User: The target is organic hydroperoxide resistance protein, a bacterial enzyme that detoxifies organic peroxides, and the binder is a nanobody.

Target sequence: MYKTEVTSHGGREGTVRSSDGHLELQVGMPGAGGDATNPEQLFAAGYAACYHSALKSIAQSKKIDTEGSEVIAHVSLHKGDDGYMLSAVLEVKIPGLDESQIMELAEAAHQMCPYSKATRGNIAVDLKATTV

Starting nanobody: QVQLQESGGGLVQAGGSLRLSCAASGSTSDITIMGWYRQAPGKQREFVAISGKRNTFYAGSVKGRFTISRDNAKNTVYLQMNSLEPEDTAVYYCNVLGLRGEYWGQGTQVTVSA

This is the structural model for those sequences.
Amino acid sequence: MYKTEVTSHGGREGTVRSSDGHLELQVGMPGAGGDATNPEQLFAAGYAACYHSALKSIAQSKKIDTEGSEVIAHVSLHKGDDGYMLSAVLEVKIPGLDESQIMELAEAAHQMCPYSKATRGNIAVDLKATTV
Amino acid sequence: QVQLQESGGGLVQAGGSLRLSCAASGSTSDITIMGWYRQAPGKQREFVAISGKRNTFYAGSVKGRFTISRDNAKNTVYLQMNSLEPEDTAVYYCNVLGLRGEYWGQGTQVTVSA
Repeated sequence: MYKTEVTSHGGREGTVRSSDGHLELQVGMPGAGGDATNPEQLFAAGYAACYHSALKSIAQSKKIDTEGSEVIAHVSLHKGDDGYMLSAVLEVKIPGLDESQIMELAEAAHQMCPYSKATRGNIAVDLKATTV
Repeated sequence: QVQLQESGGGLVQAGGSLRLSCAASGSTSDITIMGWYRQAPGKQREFVAISGKRNTFYAGSVKGRFTISRDNAKNTVYLQMNSLEPEDTAVYYCNVLGLRGEYWGQGTQVTVSA
């Protein structure tokens, strides 16, 4: 079992810090300048990395080479009358594979990934295979 | 480029129904999420409903009354609006998310009279 702790000060204009010091970031409004990130980028980063690991694990079990593969998490923030909602598109690129091969792996990764399990039923998450 | 063609707006009495349609054409292979926003006079444009390939989500004020659906073969998204209230009066915009950009329709007026 793995546990981590991250503390936010100041919300969207402030800082986030992990207890072990490995994550230490400024948080600010998009386009405000400097090296600030935002909650949408943090969500996208965590999802892309975690989903990519699931993708590689599935591919390895099928003896498929994923050298040079990429996952791009396209995350959007929608404002409604009762607050905000995220949506995501997980774009998968695997050199040497065609669209149907990539989609098969992407679907399997989407079942395995903890972020996919956490978001299922709550936000729209689509998958996109992009050939290279 | 994606071109959006909206239709179905108009004037309706409270309690009535309308169905909006938005057909996407052009470079449609990258379309992922389709949806509807609305903007009432003096207010910001707000999310009404969105549809991914697998699931749909609604703003709280329209849940149970509005239904979003899509026909992927026609690249068309629909908004069925039932039990309309005067507070639903707004310009309704089709919104389409592609991998490289976001596209908006020109908007269609929905007016709900008391």

Which site are we considering?

Model: Mostly strands, within target residues H74 to E91 and D126 to T130, plus loops at G80 to D82 and G121 to A124. The starting nanobody has no reliable placement on the target. All structures here are predicted, and every verdict on binding is computed from them rather than measured. Numbering is sequential along each chain, not by an antibody scheme.

User: What does L97G do in the binder's CDR3?

Model: It is disfavored by the calculation. Glycine removes a hydrophobic side chain and loosens the backbone, but neither design docks convincingly, so contacts cannot explain the result.

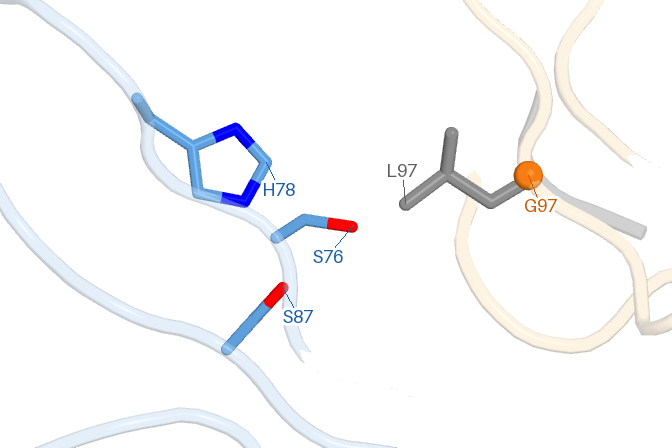
L97G with target S76, H78 and S87; close-ups show the old side chain gray, the new one orange and target residues blue. The close-ups each come from a single predicted structure, whose polar contacts are dashed; the text follows the consensus of the predictions, so the two can differ.

User: And I33L+N55F, in CDR1 and CDR2?

Model: This variant is a poorer predicted binder than the start. It reshapes one hydrophobic side chain and trades an amide for an aromatic ring, and the placement stays uncertain.

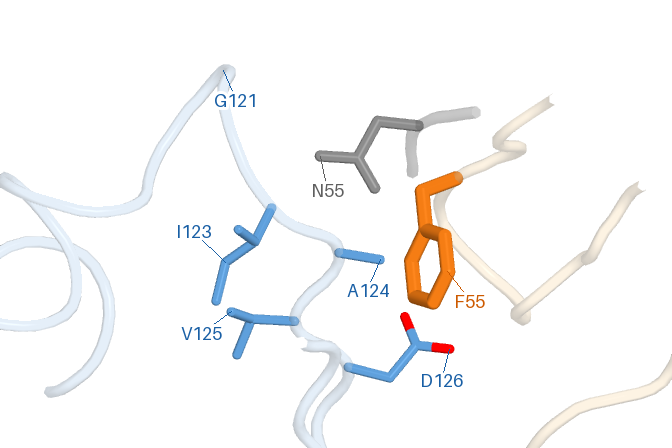
N55F with target G121, I123, A124, V125 and D126.

User: How about I50Q+R54D, both in CDR2?

Model: The pair is predicted to diminish binding. Position 50 turns polar and position 54 reverses its charge, with no dependable pose to show which matters.

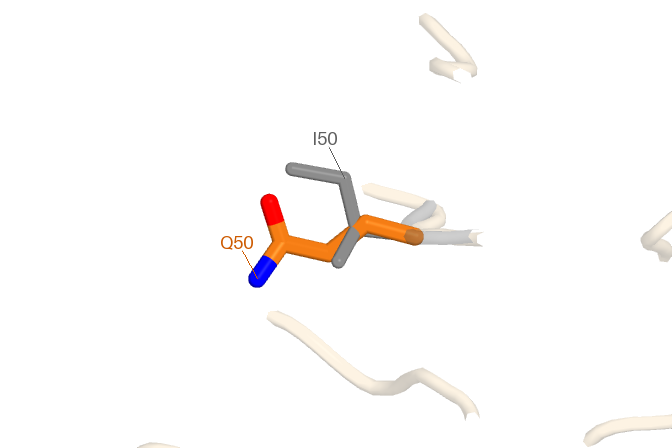
I50Q, with the old binder laid onto the new pose and no target residue near enough to draw.

User: What about F57L+L99R, in CDR2 and CDR3?

Model: The calculation disfavors it. An aromatic ring is lost and a leucine gives way to a positive charge, while the docking remains unresolved.

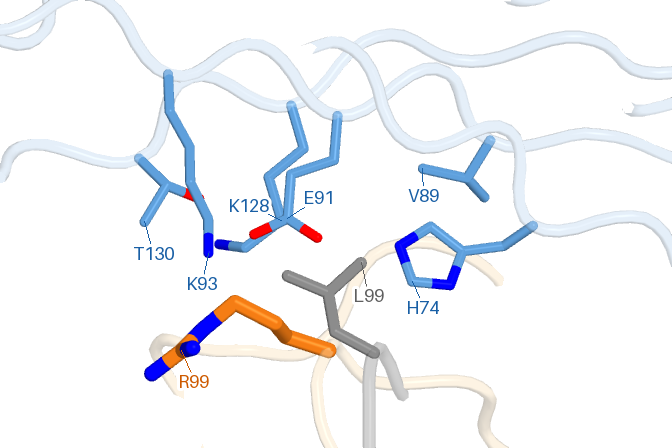
L99R with target H74, V89, E91, K93, K128 and T130.

User: And I33S+I50T?

Model: It is a poorer predicted binder than the start. Both isoleucines become smaller, hydroxyl-bearing residues. Losing hydrophobic surface may hurt, though there are no trustworthy contacts to confirm that.

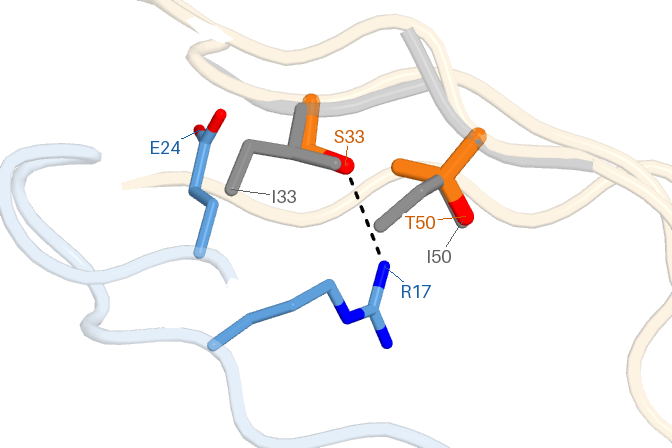
I33S+I50T with target R17 and E24, the old binder laid onto the new pose.

User: What happens with S29V+I33F in CDR1?

Model: Binding is predicted to diminish. The loop gains hydrophobic bulk, yet the nanobody still finds no definite position.

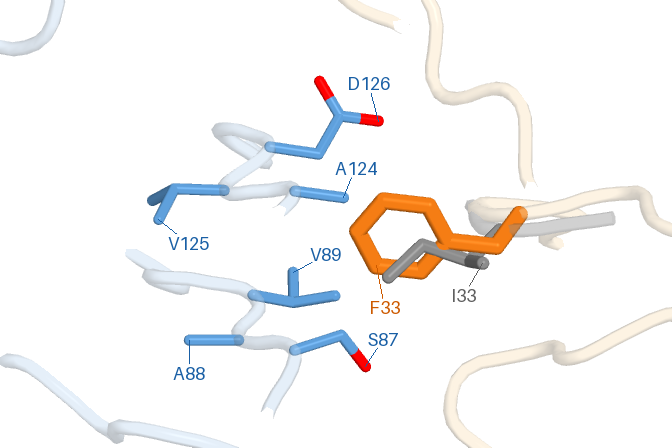
I33F with target S87, A88, V89, A124, V125 and D126.

User: And G52K in CDR2?

Model: It is disfavored, so the start remains the best design so far. A long, charged side chain replaces a flexible glycine, but both poses are too uncertain to supply a reason.

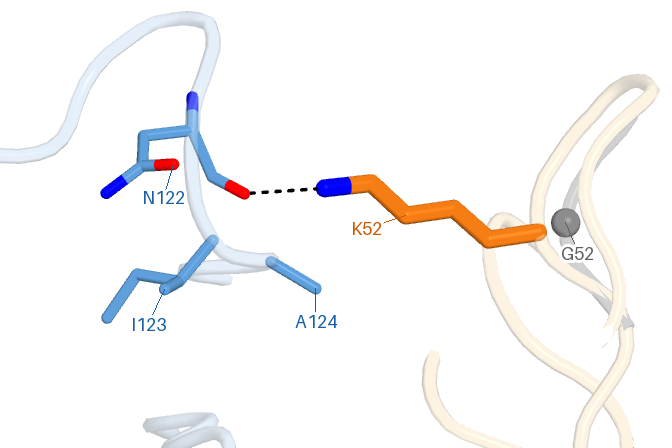
G52K with target N122, I123 and A124, the old binder laid onto the new pose.

User: What does T32S do in CDR1?

Model: The modelled interface improves greatly, making this the best design so far. The previously unplaced nanobody now adopts a defined pose, with its S32 resting against target V89 and hydrogen bonding to target D126. Serine keeps threonine's hydroxyl but lacks its methyl group, which may let the loop fit closer to the strands.

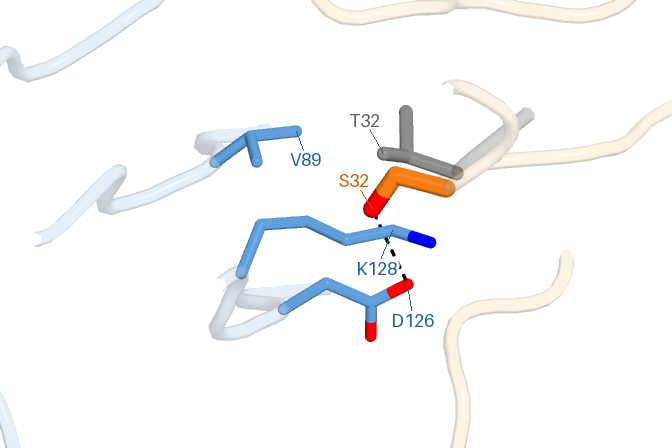
T32S with target V89, D126 and K128.

User: With T32S kept, what about D30R+I33V?

Model: That is a far poorer predicted binder. Beforehand, binder D30 grazes target K128 and binder I33 lies against target D126; afterwards, there is no reliable pose. Arginine might repel K128, or valine might be too short to keep the packing, but the two effects are not separated.

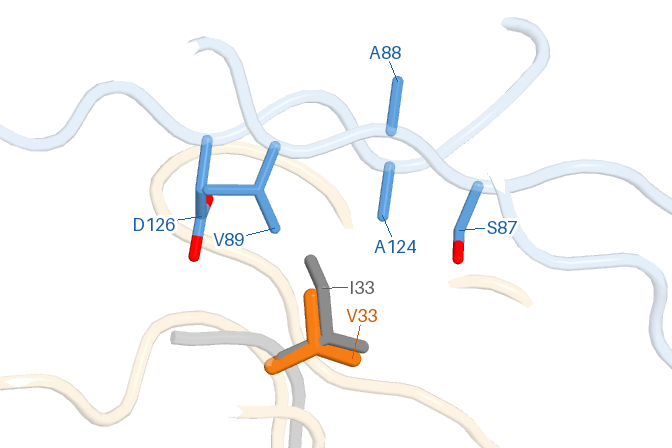
I33V with target S87, A88, V89, A124 and D126, the variant laid onto the earlier design's pose.

User: And R54H+N95H, in CDR2 and CDR3?

Model: The pair is predicted to boost binding and joins T32S in the best design so far. The contacts do not explain why: binder R54 gives up a salt bridge with target E107, and neither histidine touches the target consistently, nor does the original N95. Neither substitution can be credited alone.

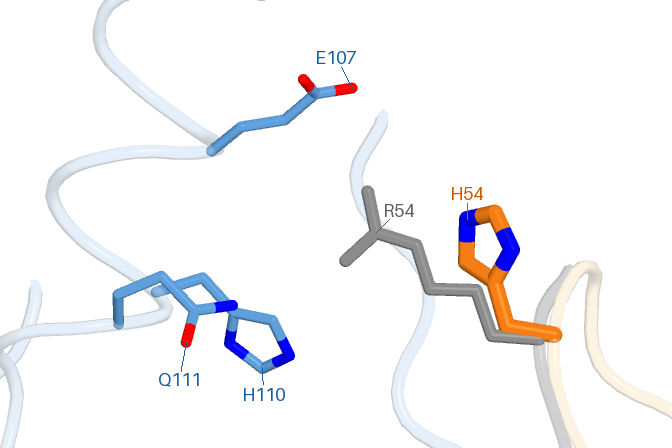
R54H with target E107, H110 and Q111.

User: From there, what does I31T+L99Y do?

Model: The modelled interface deteriorates sharply. In the best design so far, binder I31 hydrogen bonds through its backbone to target K128, and binder L99 nestles against target H74, E91 and K128. The variant loses its defined pose. Tyrosine may be too bulky for that spot, or threonine may unsettle CDR1, even though it could make the same backbone bond.

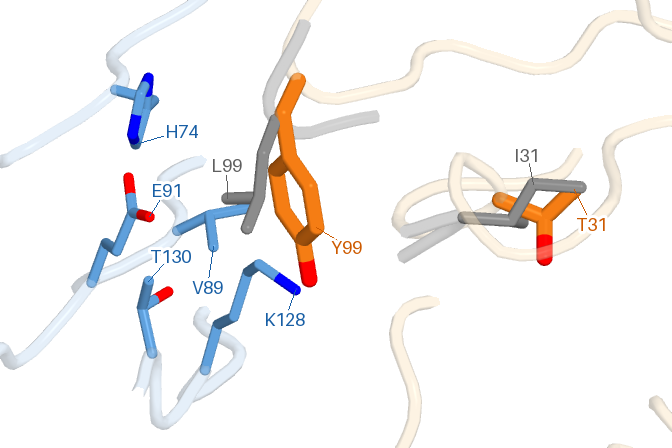
I31T+L99Y with target H74, V89, E91, K128 and T130.

User: What about I33N alone?

Model: It is strongly disfavored by the calculation. Binder I33 now sits against target V89, and with asparagine the docking becomes uncertain. The side chains are similar in size, suggesting that a polar amide is a poor substitute for hydrocarbon beside that valine.

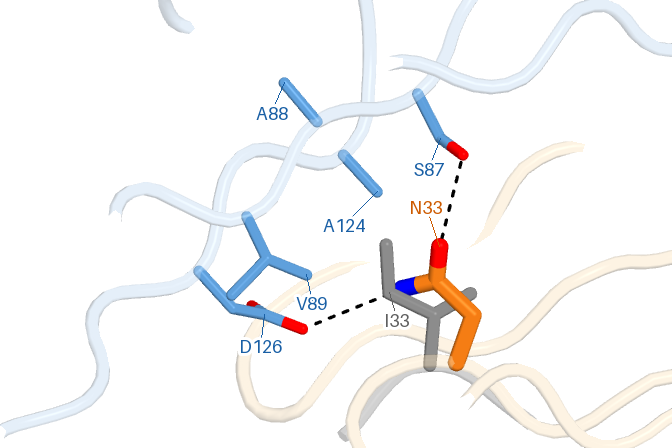
I33N with target S87, A88, V89, A124 and D126.

User: And N55K in CDR2?

Model: It is predicted to diminish binding greatly. Binder N55 brushes target I123, A124 and V125, whereas lysine only skims target G121. A long, charged side chain may fit badly along this nonpolar stretch, although such light contacts hardly account for the size of the loss.

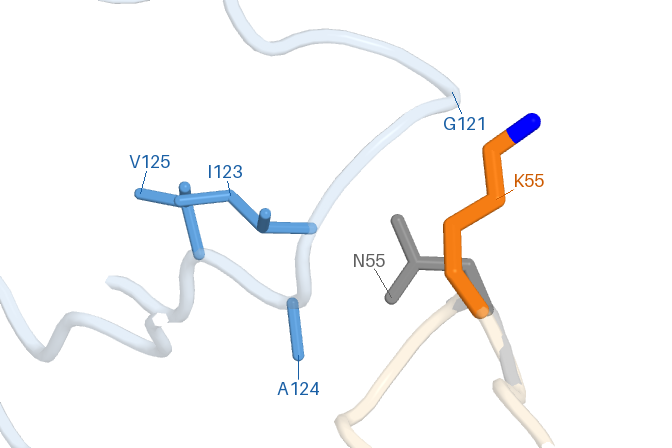
N55K with target G121, I123, A124 and V125.

User: How does F57Y fare nearby?

Model: It gives a far poorer predicted binder. Both rings lie against target M85, G121, N122, I123 and A124, and tyrosine adds hydrogen bonds to the backbone of N122 and I123. The contacts alone therefore do not explain the loss. Perhaps stripping water from the hydroxyl, or making room for it, costs more than those bonds return.

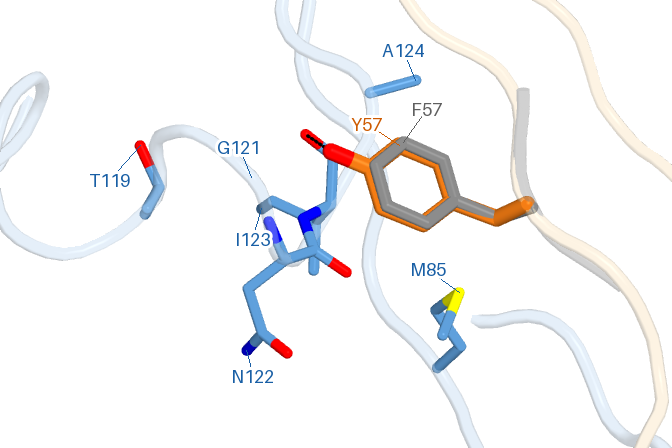
F57Y with target M85, T119, G121, N122, I123 and A124.

User: What about L97I+E102D in CDR3?

Model: The calculation favors this variant, which becomes the best design so far. Binder residue 97 lightly touches target S76, H78 and S87 both before and after, and residue 102 makes no lasting contact either way. A change in loop shape could be responsible, but the contacts reveal neither the cause nor which substitution matters.

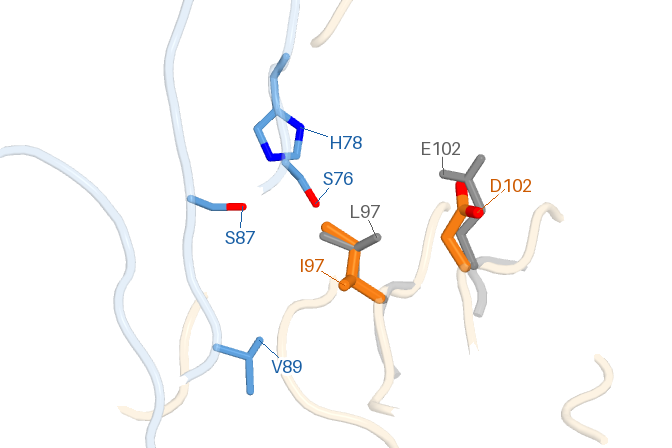
L97I+E102D with target S76, H78, S87 and V89.

User: And I33N on this new background?

Model: The modelled interface deteriorates severely. Isoleucine's packing against target V89 gives way to glancing contacts with target S87, A88, V89, A124 and D126. Elsewhere, binder E46 loses its salt bridge with target K79 and ends up near the like-charged target D81. Binder I50 also leaves target H78, and binder K53 loses its backbone hydrogen bond to target D126. This suggests that I33 helps position the whole nanobody.

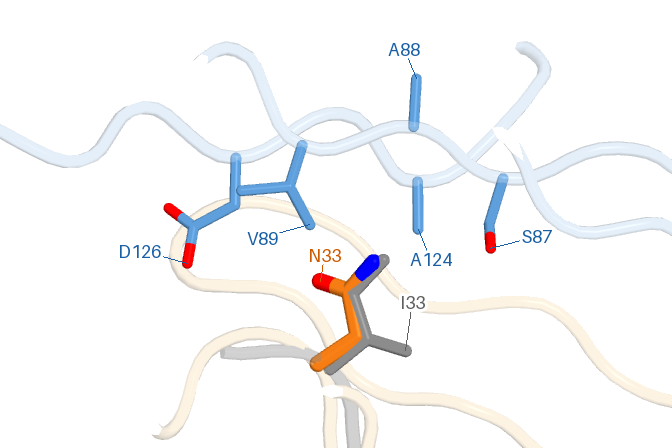
I33N with target S87, A88, V89, A124 and D126.

User: Which design is best overall?

Model: The one carrying T32S+R54H+N95H+L97I+E102D. It is a far better predicted binder than the start, with moderate confidence in its modelled interface.

Final sequence: QVQLQESGGGLVQAGGSLRLSCAASGSTSDISIMGWYRQAPGKQREFVAISGKHNTFYAGSVKGRFTISRDNAKNTVYLQMNSLEPEDTAVYYCHVIGLRGDYWGQGTQVTVSA

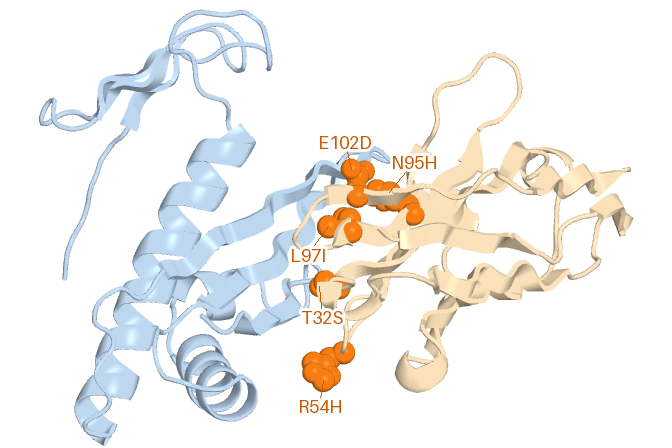
The whole final complex, target pale blue and binder pale orange, with side chains that differ from the start as orange spheres.

User: So what does this target want from a binder?

Model: The predictions favor a small hydroxyl side chain at binder position 32, serine rather than threonine, beside target V89 and D126. They also favor hydrophobic isoleucine at 33 against V89, phenylalanine at 57 over target M85 and the G121 to A124 loop, and compact, neutral asparagine over lysine at 55. Binder L99 covers target H74, E91 and K128, though it is never changed alone.

In the model, binder S29 and I31 add backbone hydrogen bonds to target K128, as binder K53 does to target D126. Binder I50 and framework residues Y37, E46, F47, G60 and S61 hold the target's H78 to D82 stretch through packing, hydrogen bonds and a salt bridge. R54H+N95H and L97I+E102D are favored as pairs, for reasons the contacts leave open.

The predictions argue against a polar amide at 33, lysine at 55 and tyrosine at 57, even though that tyrosine makes extra hydrogen bonds.